The target is bacterial S-adenosylmethionine decarboxylase.

Target sequence: MPVFDMGEEWVVDAFGCDPRLLRDTACLRSVAQTILREVSLHALDDGFWHTFPGEGGVTGLVPLQESHLALHTYPEHAVATFNLYCCRSGCAWDWSGGLKKALGATDVTVRRVERGRSPTARASRPDTKAGEAAREE

Starting minibinder sequence: MSELEVKNGYFDLDNEYLATIMRKGDQVAVLLEFELELENGDIVSVSAFGIYNKKTKELILLSSNRALLTDEQREAIYKRMVELAEEFAQ

Here is the predicted structure of the unmutated complex.
Amino acid sequence: MPVFDMGEEWVVDAFGCDPRLLRDTACLRSVAQTILREVSLHALDDGFWHTFPGEGGVTGLVPLQESHLALHTYPEHAVATFNLYCCRSGCAWDWSGGLKKALGATDVTVRRVERGRSPTARASRPDTKAGEAAREE
Amino acid sequence: MSELEVKNGYFDLDNEYLATIMRKGDQVAVLLEFELELENGDIVSVSAFGIYNKKTKELILLSSNRALLTDEQREAIYKRMVELAEEFAQ
């Protein structure tokens, strides 16, 4: 059970993205692959992908071992959202630089949420203030 | 035939989710996104993700929040994900 108590989720919103890239499923698959490779996570398969009709966006769900990467794009708002759940710490990707380069994002909001933390933590072992101040826990 | 469904629901009296459900072959992916209020009043966004196999009729939970959820909440989430996947697989 100790390994189960370690994990994090990255909640990422990218704004001002290029709407054409946000409708390009092949591009978005490539972005997902790049993220996973650079944080050393391996997809179980190619994932589940849906391209909405017309000028709609893309949804991608990529299964990982005891983890996942999810993305949604909203070309009409020039927005892409990402959720990366990692069963370990240290999966920090350069979200801001990477999404600006890959999708033309002008602003990227990144939040890290610690997962798997024991609710019975001893009183003499407080949570890290910096992480919790930036996230909802 | 739609290969994706997005819908709201509840897995218990206090916990509303947004579900994204997708199919590929014999597999149905279920992503639940929801918020939890911690004892200190903070609100955290969390998710649960699993893959249902239509042939085995079993869901494998790939992502969970065991430390943030009670055993009852985890069981409720699992049961709801199976229900969503079964309904979508038809």

All structures and binding outcomes here are computed predictions, and none has been measured experimentally.

## Step 1: position 6

What comes of changing the binder's V to I at position 6, where the valine has no lasting contact with the target?

Predicted binding is essentially unchanged, so the starting design remains the baseline. I6 only grazes target F52, and binder S47 gains a backbone hydrogen bond to target E9 as the binder shifts.

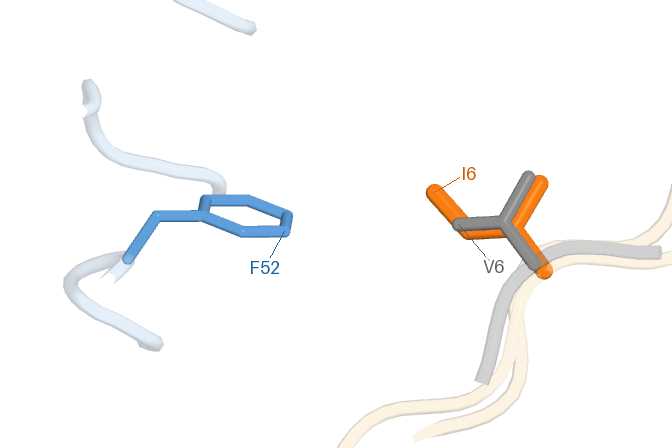
V to I at position 6 near target F52, with the old side chain gray, the new one orange and target residues blue. In every panel, a dashed line is a polar contact in that particular model; some don't hold up in repeat predictions, and the text doesn't count them.

## Step 2: positions 3, 38, 44 and 67

How does the binder fare with E to L at position 3, L to E at 38, V to Q at 44 and A to Y at 67? Of these, E3 brushes target H50 and A67 rests against target G116.

It is expected to bind about as well as the baseline, which stays. The binder moves and Y67 meets target F4 and D5, apparently just exchanging one peripheral contact for another.

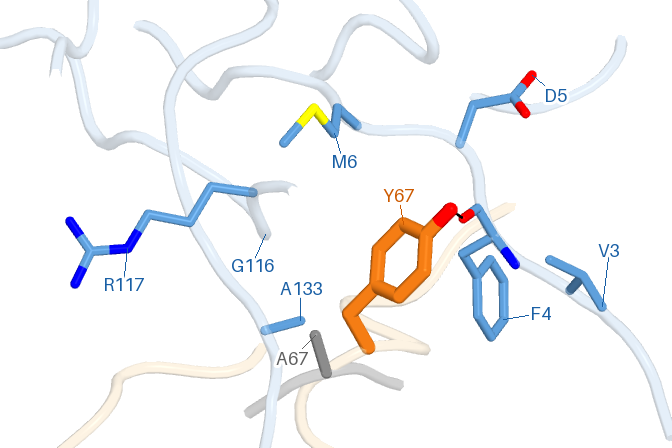
A to Y at position 67, with target F4, D5 and G116.

## Step 3: positions 22, 27, 64 and 66

What follows from M to W at position 22, Q to M at 27, S to W at 64 and R to I at 66? Binder M22 nestles among target F48, W49, H50, T59 and L61, Q27 touches F48, and S64 forms a backbone hydrogen bond to Y85. R66 has no stable partner.

The set is predicted to weaken binding greatly and is dropped. No reliable placement emerges. Tryptophan may be too bulky for the methionine's niche, though any of the mutations could contribute.

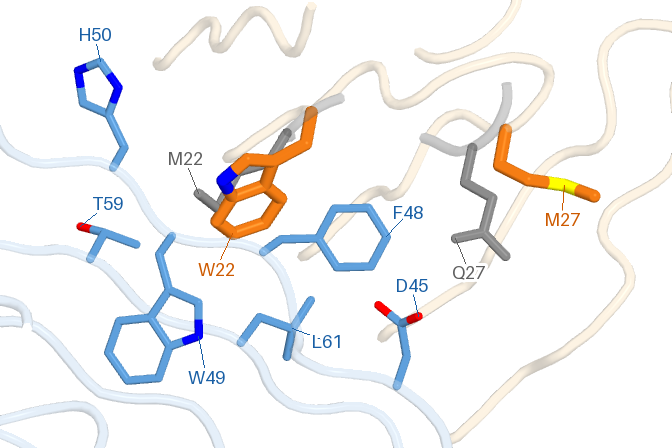
M to W at position 22 and Q to M at 27, with target F48, W49, H50 and L61.

## Step 4: positions 4, 31, 62 and 66

What about L to I at position 4, L to S at 31, L to M at 62 and R to E at 66? Binder L4 contacts target H50, F52 and T59, and L31 contacts L61 and H68. L62 leans on target L44 and P63 and pairs its backbone with S67, while R66 is free.

This variant is expected to be a weaker binder and is set aside. I4 keeps its partners, S31 loses target H68, and M62 moves to target E66 and S67. Binder E66 forms a salt bridge with target R115, and binder T20 reaches target H72, but these gains may not repay the lost leucine packing.

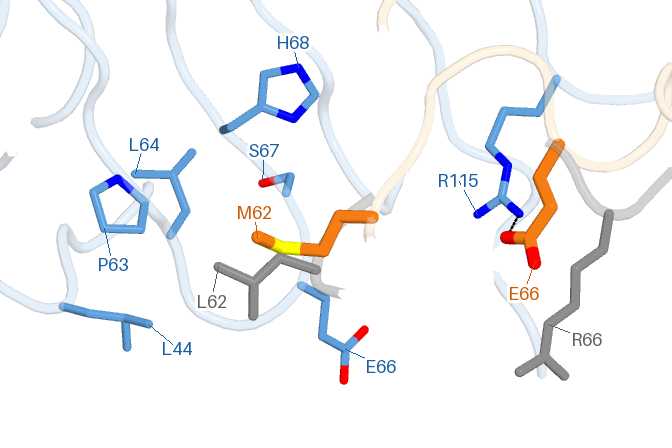
L to M at position 62 and R to E at 66, with target P63, S67 and R115.

## Step 5: position 8

Does N to F at position 8 matter, when this binder asparagine makes no consistent contact?

The mutation is predicted to weaken binding and is not kept. F8 finds no partner either, but the binder shifts and its A67 leaves target G116. The contacts offer no direct explanation.

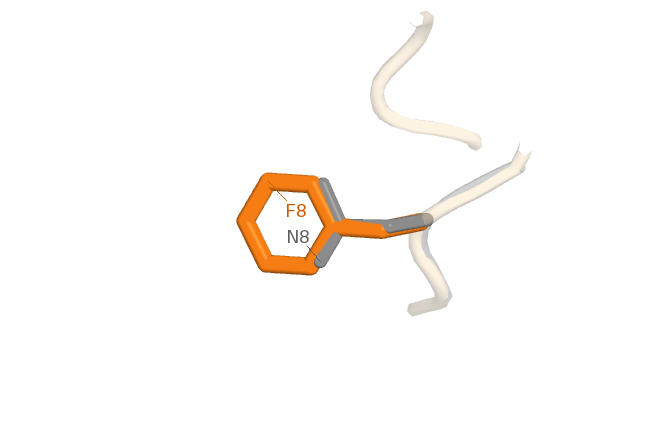
N to F at position 8, with the old binder overlaid on the new pose and no target residue close enough to draw.

## Step 6: positions 29, 31, 64 and 68

What happens with A to D at position 29, L to K at 31, S to D at 64 and L to P at 68? Binder A29 sits against target F48, L31 against L61 and H68, and S64 bonds through its backbone to Y85. L68 stays clear.

A much weaker binder is expected, and the baseline stands. The complex cannot be modelled with confidence. Burying charges against target F48 and L61 is a plausible cause, although proline could also distort the binder's loop.

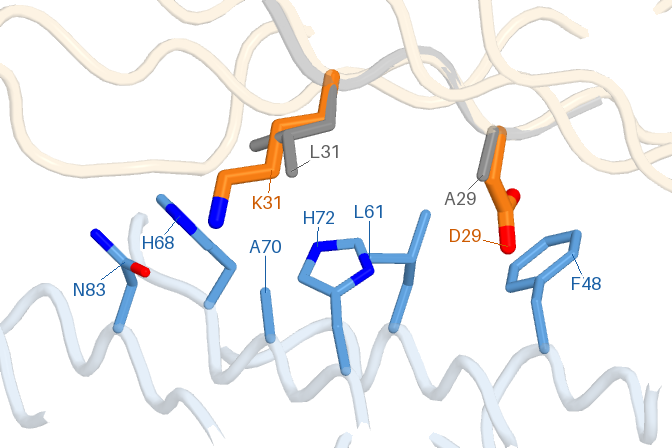
L to K at position 31 and A to D at 29, overlaid on the earlier pose, with target F48, L61 and H68.

## Step 7: position 23

What does R to D at position 23 do, given that this binder arginine only skims target F48?

Predicted binding stays about level, and the mutation is not adopted. D23 skims F48 too. With the binder repositioned, its K24 pairs with target D46, its E33 hydrogen-bonds to H72, and its L31 trades H68 for A70. The charge at 23 seems to matter little.

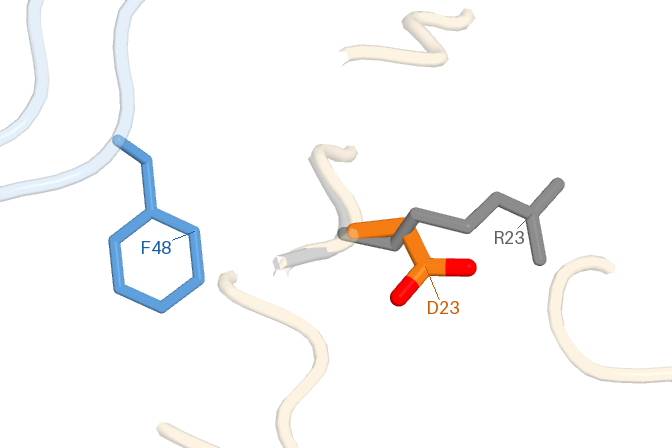
R to D at position 23, beside target F48.

## Step 8: positions 11, 14, 27 and 36

What is the effect of F to Y at position 11, D to N at 14, Q to R at 27 and L to E at 36? Among these binder residues, only Q27 touches the target, at F48.

Together they are predicted to strengthen binding, and all four enter the baseline. R27 keeps F48 and adds a salt bridge to target D45, while the other three remain out of contact. The binder resettles, bringing its K24 to target D46, V44 to R111 and V46 to V113. Arginine's long stem and charged tip should suit an aromatic ring beside an acid, but its share of the gain is not isolated.

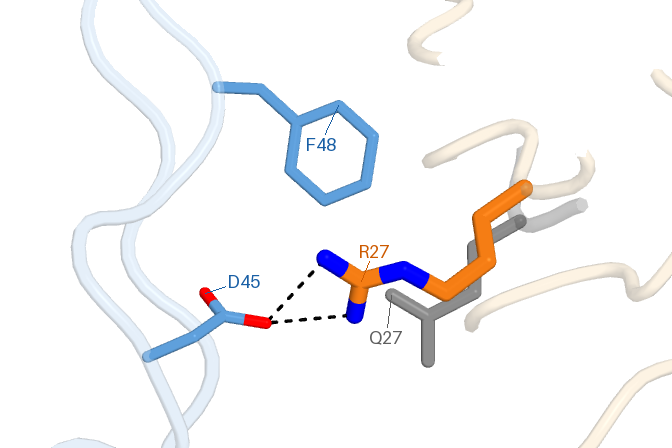
Q to R at position 27, with target D45 and F48.

## Step 9: position 51

How does the binder respond to I to L at position 51, where the isoleucine lies against target F48?

It is expected to be a stronger binder and becomes the baseline. L51 still meets F48, and now binder S2 does too. Leucine branches farther from the backbone, which may let the binder fit around the ring more closely.

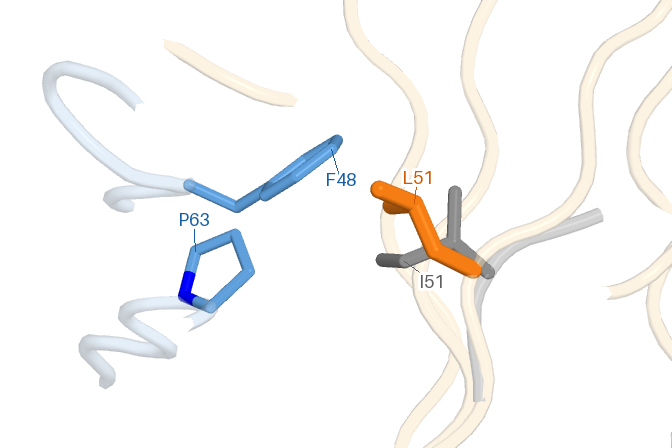
I to L at position 51, with target F48 and P63.

## Step 10: position 66

What results from R to Q at position 66, a binder loop residue with no persistent partner?

This is predicted to weaken binding, so arginine stays. Q66 has no partner either, leaving the contacts silent on the cause. The earlier variants that replaced R66 also lost ground, though alongside other mutations.

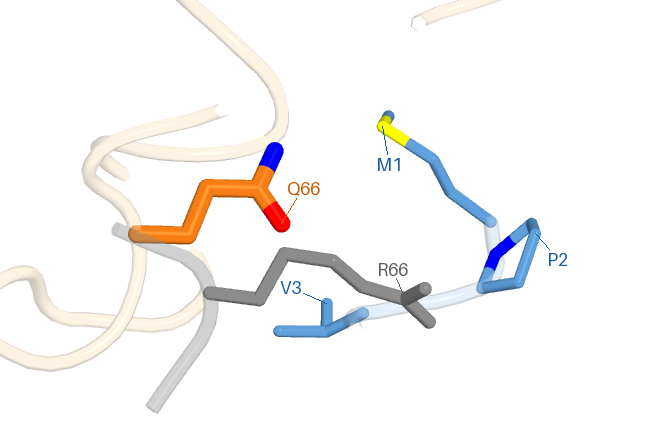
R to Q at position 66, with the old binder overlaid on the new pose, near target M1, P2 and V3.

## Step 11: position 46

What comes of V to Y at position 46, where the binder's valine sits against target V113?

A weaker binder is expected, and the mutation is discarded. Y46 gives up V113 and only grazes target E9. Binder L31 and A67 pick up target H68 and R115, but binder S45 loses its backbone hydrogen bond to target N83. The large ring probably nudges this strand out of place.

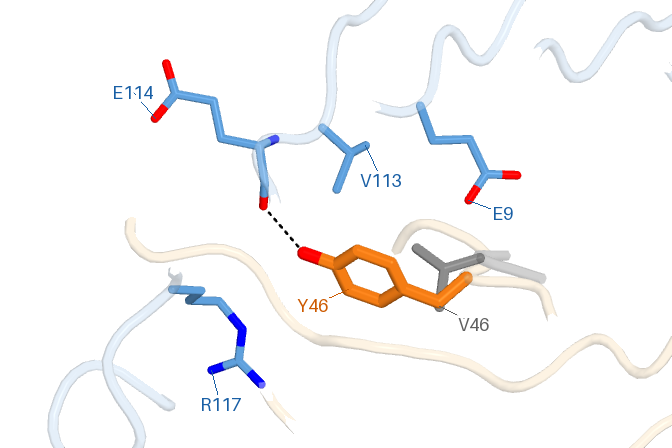
V to Y at position 46, with the old binder overlaid on the new pose, near target E9 and V113.

## Step 12: positions 22, 24, 42 and 46

How do M to A at position 22, K to L at 24, D to W at 42 and V to W at 46 play out? Binder M22 fills the niche around target F48 and L61, and K24 touches F48 and hydrogen-bonds to the G47 backbone. D42 forms a salt bridge with target R111, and V46 meets V113.

They are predicted to weaken binding severely, and none is retained. The binding position becomes uncertain. An emptied niche, lost polar bonds and another large ring at 46 could each be responsible.

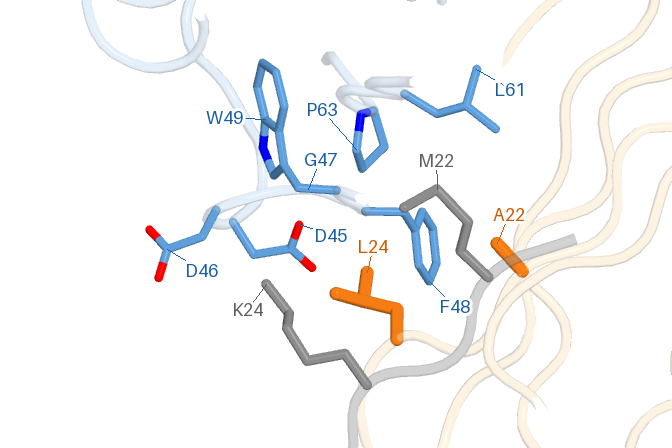
M to A at position 22 and K to L at 24, with target G47, F48 and L61.

## Step 13: positions 27, 42, 49 and 67

What about R to Q at position 27, D to E at 42, F to E at 49 and A to D at 67? Binder R27 and D42 form salt bridges with target D45 and R111. F49 covers target L61, P63 and H68, and A67 brushes M6 and G116.

The result is expected to be a far weaker binder, so the baseline holds. It docks differently, without either salt bridge. E49 touches target A70 and hydrogen-bonds to H72 and N83, while D67 meets V113. These contacts probably cannot replace the ion pairs and the buried ring.

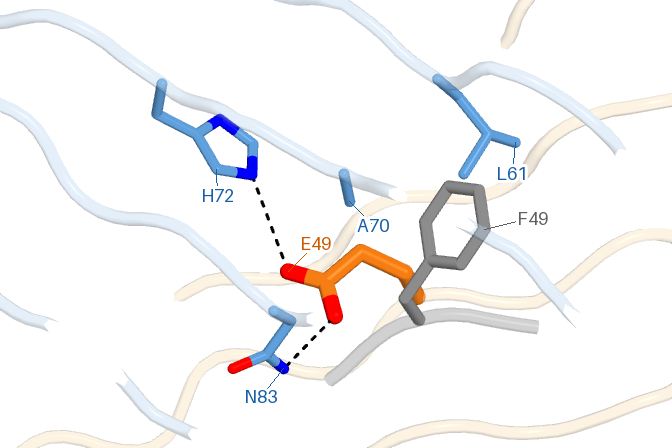
F to E at position 49, with the old binder overlaid on the new pose, near target L61, H72 and N83.

## Step 14: position 31

What does L to T at position 31 do, where the binder's leucine now contacts target L61 and A70?

This single mutation is predicted to weaken binding sharply and is rejected. No dependable complex is modelled. The patch likely needs leucine's nonpolar reach, consistent with the losses in variants carrying serine or lysine here. Why the serine variant suffers less is unclear.

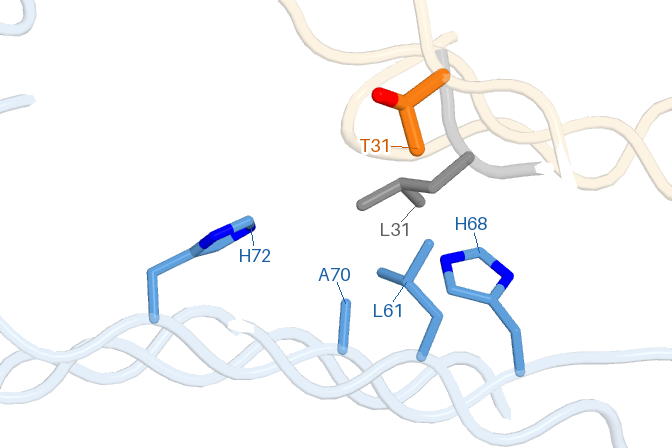
L to T at position 31, with target L61, H68 and A70.

## Step 15: positions 42, 47, 49 and 65

What follows from D to Y at position 42, S to W at 47, F to S at 49 and N to S at 65? Binder D42 pairs with target R111, and S47 hydrogen-bonds to E9 and H68. F49 lies over target L61, P63 and H68, and N65 touches R115.

Binding is predicted to weaken substantially, and the set is dropped. Y42 loses its partner, W47 turns to target N83, S49 only hydrogen-bonds to H68, and S65 skims E9 and V113. Binder S2 also lets go of target F48 and W49. Crowding a polar site while uncovering a nonpolar one may explain the loss.

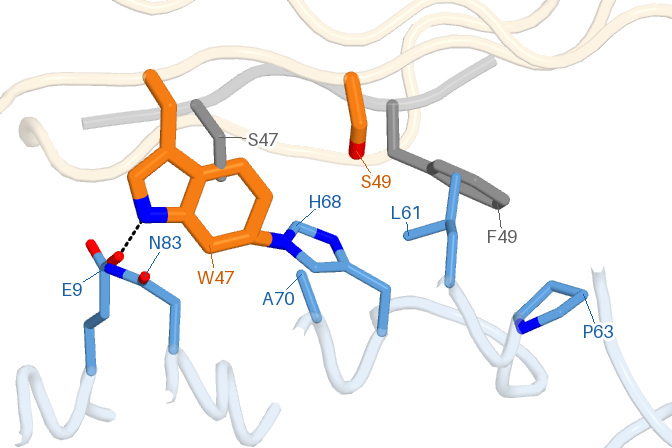
S to W at position 47 and F to S at 49, with target E9, L61, H68 and N83.

## Step 16: positions 22, 23, 28 and 68

How does the binder fare with M to K at position 22, R to E at 23, V to G at 28 and L to Y at 68? M22 occupies its niche by target F48 and L61, R23 and V28 brush F48, and L68 now rests on target G116.

It is expected to be a much weaker binder, and the baseline is unchanged. Its placement cannot be trusted. A buried charge at 22 and a strand loosened by glycine are likelier causes than position 23, which tolerated an acid earlier.

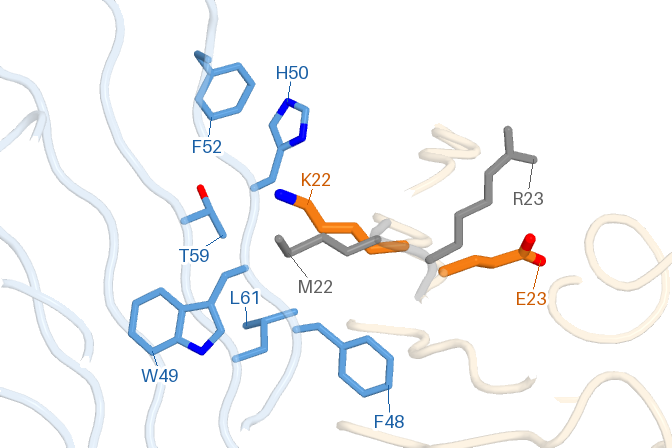
M to K at position 22 and R to E at 23, with target F48, H50 and L61.

## Step 17: positions 1, 20, 22 and 62

What happens with M to Q at position 1, T to K at 20, M to L at 22 and L to R at 62? Binder M1 grazes target W49, H50 and T51, and T20 touches H72. M22 spans target F48, W49, H50, T59 and L61, and L62 meets P63.

The combination is predicted to weaken binding and is not carried forward. Q1 hydrogen-bonds to target T51, K20 to H72, and R62 to the backbone at Q65 and S67. However, L22 reaches only target F48 and L61, R62 leaves P63, and binder L4 loses T59. The lost packing may outweigh the new hydrogen bonds.

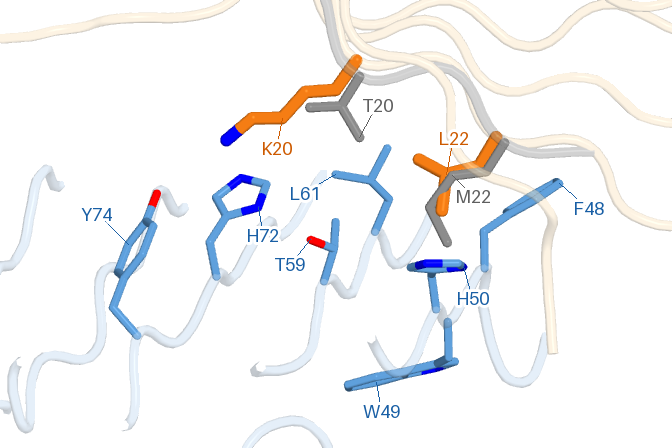
M to L at position 22 and T to K at 20, with target F48, L61 and H72.

## What the predictions favor

The best design is the baseline from step 9, carrying F to Y at position 11, D to N at 14, Q to R at 27, L to E at 36 and I to L at 51. Its interface is modelled confidently, and it is expected to be a far stronger binder than the start.

Final sequence: MSELEVKNGYYDLNNEYLATIMRKGDRVAVLLEFEEELENGDIVSVSAFGLYNKKTKELILLSSNRALLTDEQREAIYKRMVELAEEFAQ

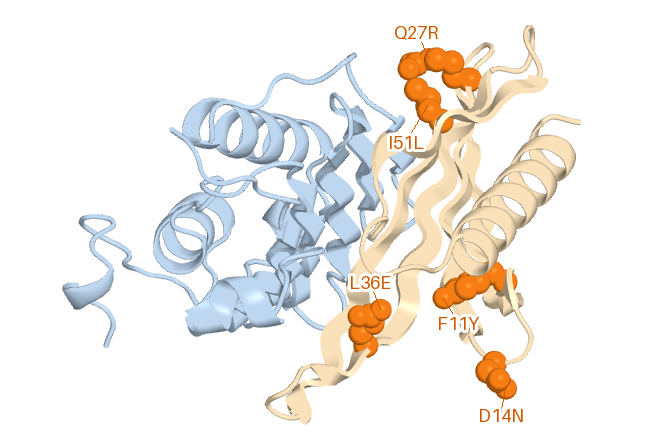
The final complex, with the target pale blue, the binder pale orange and side chains that differ from the start as orange spheres.

The predictions favor closely fitting nonpolar side chains over target F48, L61 and P63. Single mutations support leucine at binder positions 31 and 51, and compact valine at 46 against target V113. Combined mutations suggest keeping flexible methionine at 22 and an aromatic ring at 49.

Around this core, the favored design matches charges, with binder R27 against target D45 and binder D42 against target R111. Small, polar binder S47 bonds to target E9 and H68, while binder S2, S45 and S64 make backbone hydrogen bonds. Binder N8 and R66 also appear worth keeping, despite lacking direct contacts.

The predictions argue against charged or small polar residues in the nonpolar core, large rings at binder positions 22, 46 or 47, and giving up close packing for extra hydrogen bonds.